Engineer: The target is the regulatory protein RecX from Candidatus Planktophila dulcis, possibly just one domain.

Target sequence: MKTRGVEDDIAQAVVFRLQETGLVNDREFAAAWATSRHSHKKLSKRIIAGELRQKGVTQEQIDEALDGIDDESEYRVAFDLGFKKYNTMSRLEPDVQIRRIQSLLARKGFNFTIISRVLRELDLVNN

Starting minibinder: SREEEIDELADDLTDEVIDILSDLAKKLAKEKGLPSDIEEFMLNVIISNAFAIEDIIEKILRQ

Structure prediction before any mutation:
Amino acid sequence: MKTRGVEDDIAQAVVFRLQETGLVNDREFAAAWATSRHSHKKLSKRIIAGELRQKGVTQEQIDEALDGIDDESEYRVAFDLGFKKYNTMSRLEPDVQIRRIQSLLARKGFNFTIISRVLRELDLVNN
Amino acid sequence: SREEEIDELADDLTDEVIDILSDLAKKLAKEKGLPSDIEEFMLNVIISNAFAIEDIIEKILRQ
């Protein structure tokens, strides 16, 4: 069994501690946080921006930190989440499957364009 | 883990709340004879609020 979840939590704690001690400035903190949350927790750029804003990072530094997450990476995260959810719902009617996937991805902060693309790639809606 | 269990329960409960709200909106649209685009608008409003619904549920679960 992989310990990936524990390693992710430790990494986030280390980044937070380095920022608290002044060893990492806000710009470096924001970049490390964004990478960790996107790659390991599969969060959208919008949710990550909200987290950084709550931690007191300026909007300029938030924008810089998120600039490294390209559209394909954000779509891939959304698709993986939708696919996992889809696989838990094989007995449900298609309209319920669609609604629940829409709800999940919206809650993770993905925009409608990304959500629609996920639904099309899962063959739940027409092109 | 405990966090994973809370996350899974919150996801399940959020699904149920969204289902209830969506079914009520569909029932209202049918009873009032609302156009399909108005029904779709109501359903989209419900989905647009899914984050707030889950946030409330998570806070309750962590009490």
């Amino acid at each position: 069994m992989k310990t990936r979840g524990v390693e992710d939590d430790i990494a986030q704690a280390v980044v937070f501690r380095l920022q608290e001690t002044g060893l990492v400035n806000d710009r470096e903190f924001a970049a490390a946080w964004a990478t960790s949350r996107h790659s390991h927790k599969k969060l959208s750029k919008r949710i990550i921006a909200g987290e950084l804003r709550q931690k007191g990072v300026t909007q300029e530094q938030i924008d810089e930190a998120l600039d490294g997450i390209d559209d394909e990476s954000e779509y891939r995260v959304a698709f993986d989440l939708g696919f996992k959810k889809y696989n838990t719902m094989s007995r449900l009617e298609p309209d319920v499957q669609i609604r629940r996937i829409q709800s999940l991805l919206a809650r993770k902060g993905f925009n409608f364009t990304i959500i629609s693309r996920v639904l099309r790639e899962l063959d739940l809606v027409n092109n | 883990s405990r966090e994973e269990e809370i996350d899974e329960l919150a996801d399940d409960l959020t699904d149920e709340v969204i289902d209830i709200l969506s079914d009520l909106a569909k029932k209202l649209a049918k009873e009032k004879g609302l156009p399909s685009d108005i029904e779709e608008f109501m359903l989209n409003v419900i989905i647009s609020n899914a984050f707030a619904i889950e946030d409330i549920i998570e806070k309750i679960l962590r009490q």

What is the site like?

Analyst: It is helical and positively charged. Binder D11, D15 and D19 on helix 1 form salt bridges among target K85, R99, R100 and R107, while helix 2 rests against target S103 and R107. All structures and outcomes here are computed, with no experimental confirmation.

Engineer: The first round tries D to E at position 23, A to L at 50, F to A at 51 and E to D at 54. What happens?

Analyst: Computed binding falls sharply, leaving no reliable pose. Binder A50, F51 and E54 all lie against target R107, so reshaping them together may spoil that fit.

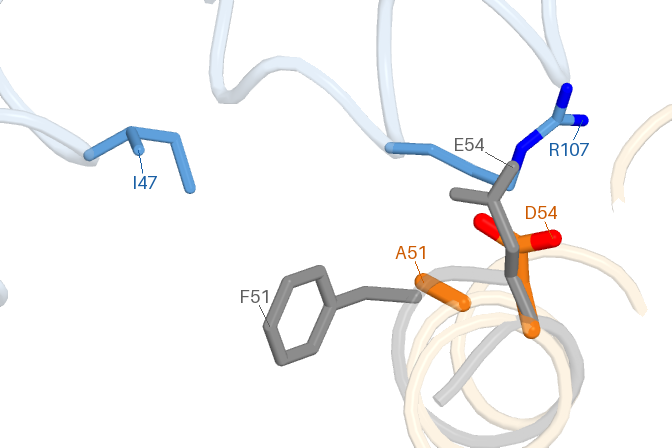
F to A at 51 and E to D at 54 near target I47 and R107, with old side chains gray, new ones orange and the target blue. The close-ups each come from a single predicted structure, whose polar contacts are dashed; some don't hold up in repeat predictions, and the text doesn't count them.

Engineer: What about D to M at position 11, D to S at 15, D to N at 23 and A to E at 50?

Analyst: The modelled interaction gets far weaker, and placement is uncertain. Removing binder D11 and D15 sacrifices salt bridges to target K85, R100 and R107, a plausible but unisolated cause.

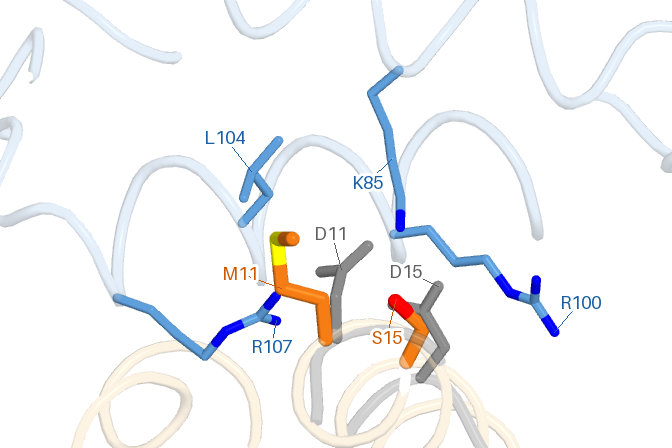
D to S at 15 and D to M at 11 near target K85, R100 and R107.

Engineer: And D to P at position 19?

Analyst: Computed binding drops steeply, with no dependable pose. Proline cannot replace the aspartate's salt bridges to target R99 and R100, and may also distort helix 1.

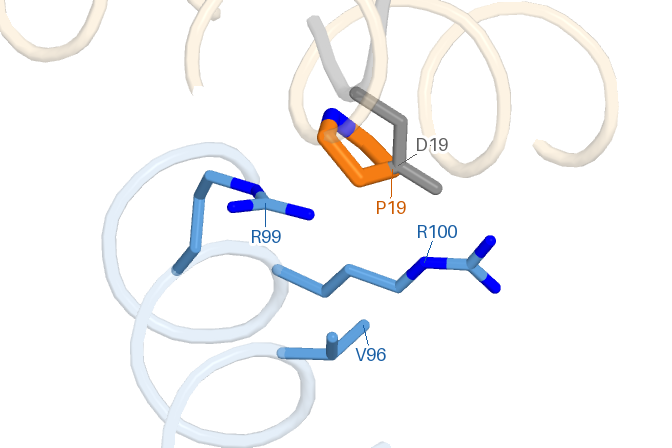
D to P at 19 near target R99 and R100.

Engineer: Next come I to R at position 18, D to R at 19, S to D at 22 and E to Q at 54.

Analyst: The modelled interaction is much weaker and its geometry unclear. Two new arginines would face target R99 and R100, suggesting repulsion, while binder position 54 loses the charge that pairs with target R107.

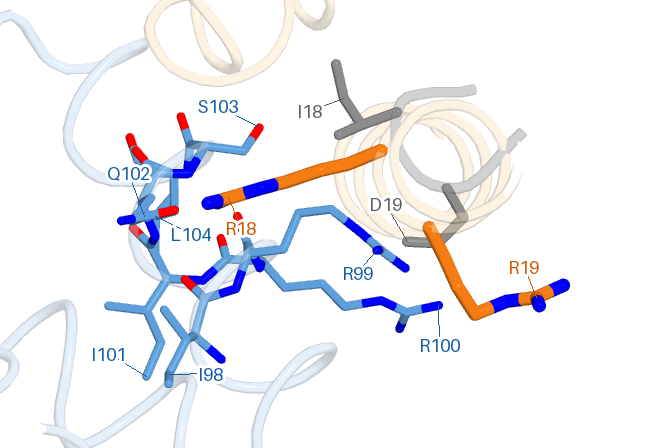
D to R at 19 and I to R at 18 near target R99 and R100.

Engineer: How about I to Y at position 18, D to Q at 19, S to Y at 22 and A to Q at 50?

Analyst: Computed binding goes down heavily, without a trustworthy pose. The tyrosines may crowd target R99, and binder position 19 again loses its acid. The starting design remains the current lead.

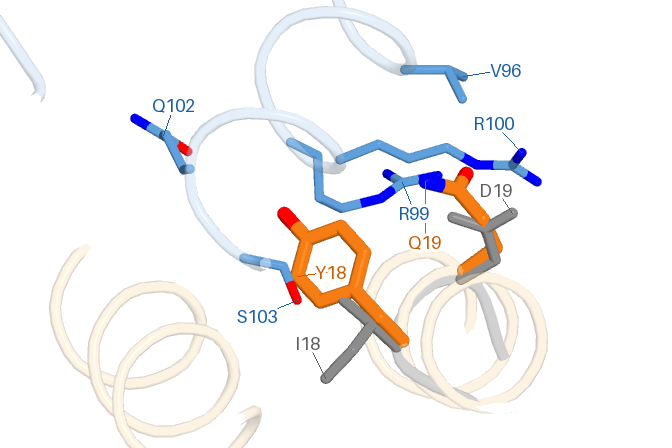
D to Q at 19 and I to Y at 18 near target R99 and R100.

Engineer: What does F to R at position 51 do?

Analyst: Computed binding goes up, making this the current lead. On helix 2, phenylalanine rests against target R107. Arginine keeps that contact, reaches target I47 and hydrogen-bonds to the R107 backbone. Its length and polar tip probably suit this spot.

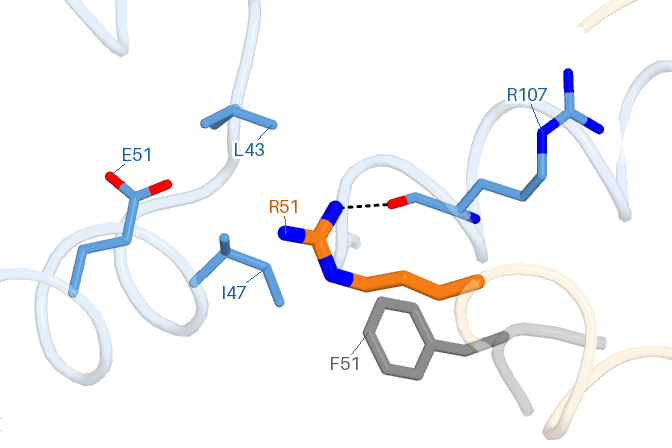
F to R at 51 near target I47, E51 and R107.

Engineer: And D to E at position 7?

Analyst: The modelled interaction is essentially unchanged, so the mutation is left out. This helix 1 aspartate only grazes target K41. The longer glutamate forms a salt bridge with it, to no evident benefit.

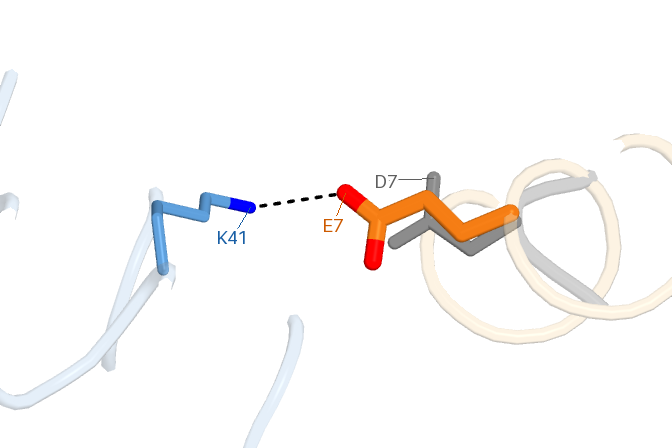
D to E at 7 beside target K41.

Engineer: What about K to V at position 26?

Analyst: The modelled interaction gets stronger, and valine joins the current lead. The helix 1 lysine pairs with target D95 but sits near the positive target R99. Valine nestles against R99 instead, presumably relieving repulsion. The pose shifts too: binder D11 trades target K85 for K108, and binder D15 gains a salt bridge to target R107.

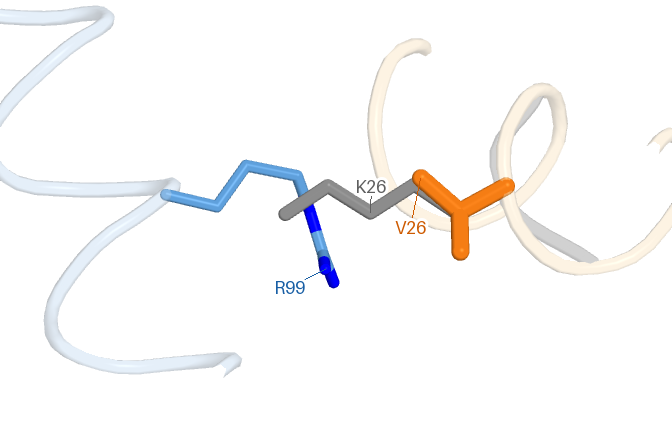
K to V at 26 beside target R99.

Engineer: Then D to S at position 7, D to I at 15, L to G at 43 and E to D at 58?

Analyst: Computed binding plunges, and no pose is credible. Isoleucine cannot keep binder D15's salt bridges to target K85 and R107. Glycine removes binder L43's contact with target R99 and may loosen helix 2. Either could contribute.

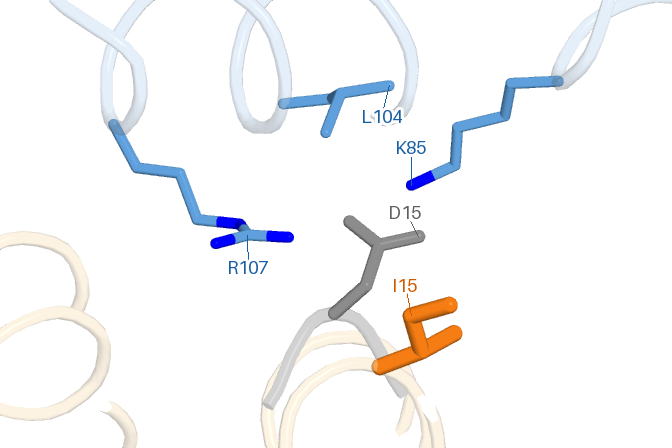
D to I at 15 near target K85 and R107.

Engineer: The next round has R to K at position 2, S to D at 22, K to L at 32 and A to Q at 50.

Analyst: The modelled interaction weakens greatly. Binder D22 gains salt bridges to target R99 and R100, and binder Q50 hydrogen-bonds to the target S103 backbone. However, binder D15 and D23 lose their bridges to target R107 and R99, respectively, so the new contacts may displace better ones. Binder positions 2 and 32 make no lasting contact.

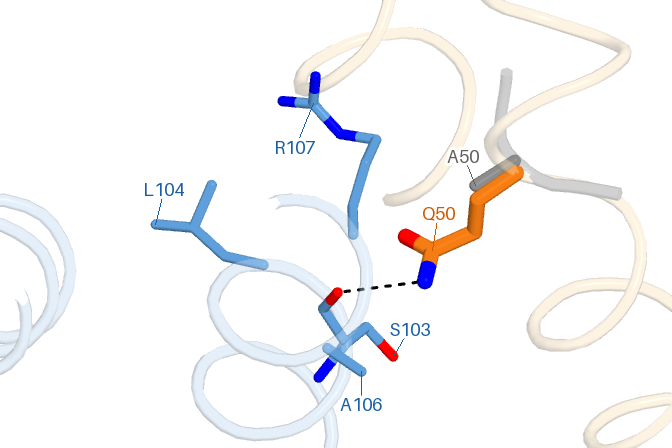
A to Q at 50 near target S103 and R107.

Engineer: And I to Q at position 47?

Analyst: Computed binding goes down. This helix 2 isoleucine fits against target S103, A106 and R107. Glutamine adds hydrogen bonds to S103 but loses A106, suggesting that nonpolar packing is worth more here.

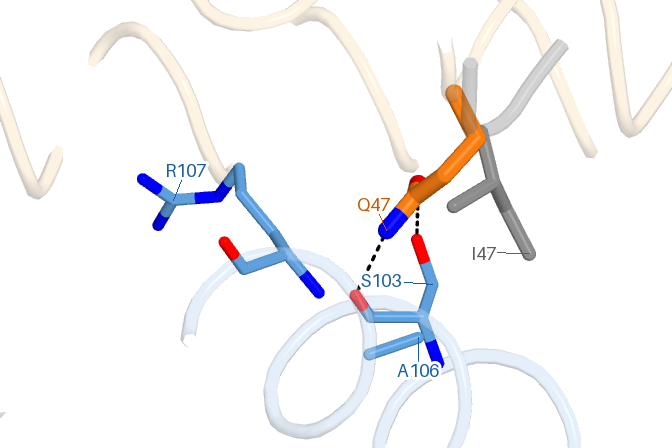
I to Q at 47 near target S103, A106 and R107.

Engineer: What about E to K at position 4, D to E at 7, S to A at 48 and I to K at 56?

Analyst: Computed binding rises, and all four enter the current lead. Binder E7 rests on target K41, and binder R51 gains a salt bridge to target E51. The other three make no stable target contact, and E7 alone made no difference earlier, so no single mutation earns the credit.

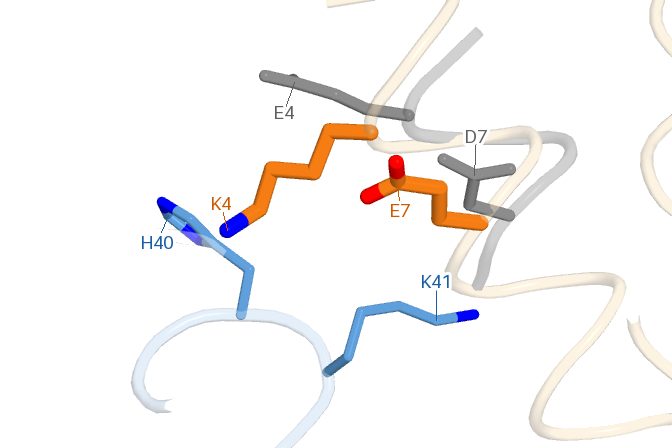
D to E at 7 and E to K at 4, with target H40 and K41.

Engineer: Now E to K at position 7, L to R at 43, R to V at 51 and E to V at 58?

Analyst: The modelled interaction becomes far weaker, with no settled pose. The new positive charges would face target K41 and R99, while the valines give up salt bridges to target E51 and K41. Any of these could matter.

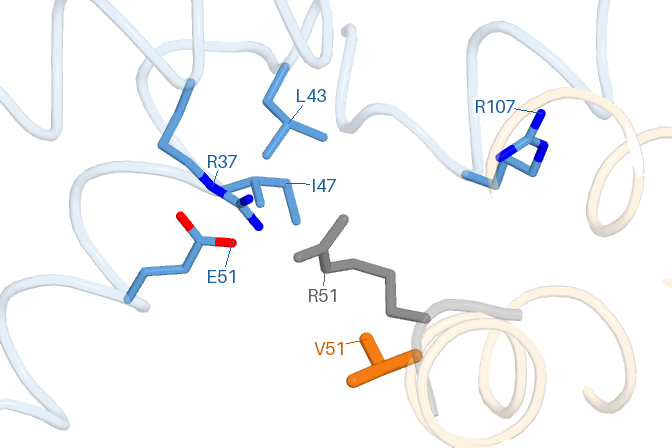
R to V at 51 near target L43, I47 and E51.

Engineer: And E to Q at position 7, D to S at 19, D to R at 23 and V to A at 26?

Analyst: Down goes computed binding, by a wide margin and without a reliable pose. Binder D19 and D23 bridge to target K85, R99 and R100. Removing both acids and adding arginine probably turns attraction into repulsion, though the other mutations may contribute.

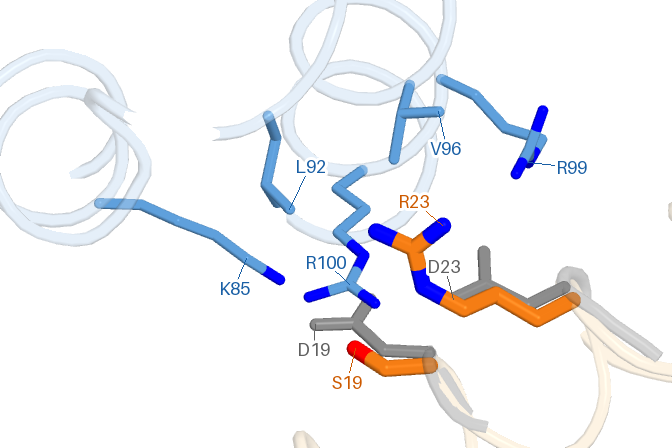
D to S at 19 and D to R at 23 near target K85, R99 and R100.

Engineer: What does D to Q at position 15 do?

Analyst: The modelled interaction gets weaker. Aspartate bridges target K85 and R107, whereas neutral glutamine hydrogen-bonds to target S103 and R107 and touches target L104. The pose shifts, and binder E7 and E58 lose target K41. Charge appears to matter here.

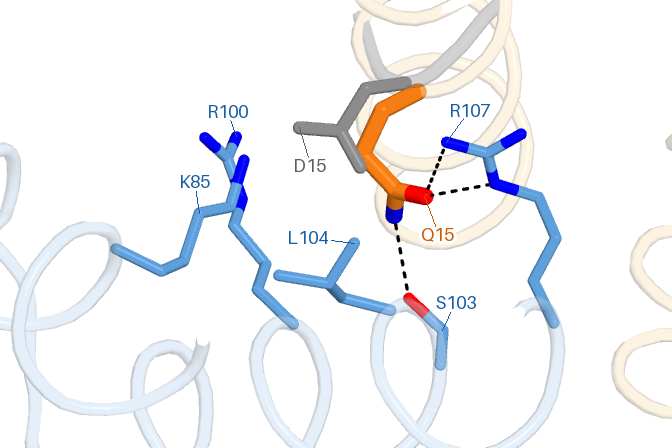
D to Q at 15 near target K85, S103, L104 and R107.

Engineer: And E to D at position 7?

Analyst: Computed binding holds steady, and the current lead keeps glutamate. The shorter aspartate only brushes target K41, so that contact seems dispensable.

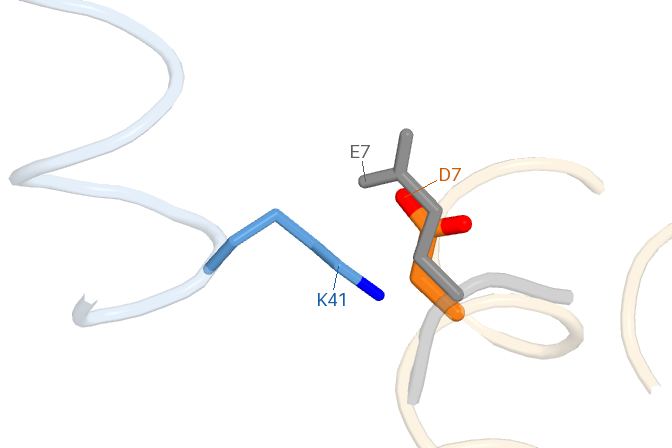
E to D at 7 beside target K41.

Engineer: Which design is best overall?

Analyst: The one combining binder K4, E7, V26, A48, R51 and K56. Its predicted binding is far stronger than the start's, and its interface is modelled with confidence.

Final sequence: SREKEIEELADDLTDEVIDILSDLAVKLAKEKGLPSDIEEFMLNVIIANARAIEDKIEKILRQ

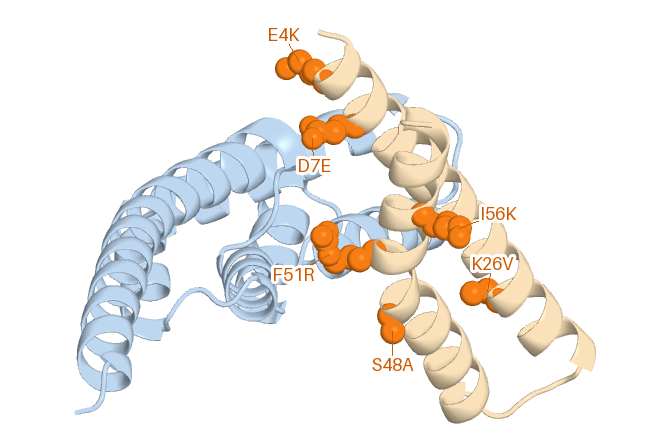
The final complex, with the target pale blue, the binder pale orange and side chains that differ from the start as orange spheres.

Engineer: So what does this target want?

Analyst: The predictions favor acids at binder positions 11, 15, 19 and 23, facing target K85, R99, R100, R107 and K108, with single mutations supporting 15 and 19. On helix 2, binder E54 and E58 pair with target K41, and E54 also with target R107.

Nonpolar binder V26 and L43 cover target R99, while binder I47 and A50 sit against target R107. Binder position 51 prefers arginine to phenylalanine, and position 7 accepts either acid.

The predictions argue against removing the central acids, putting proline in helix 1, placing positive charge near target R99 and R100, or trading binder I47's packing for hydrogen bonds.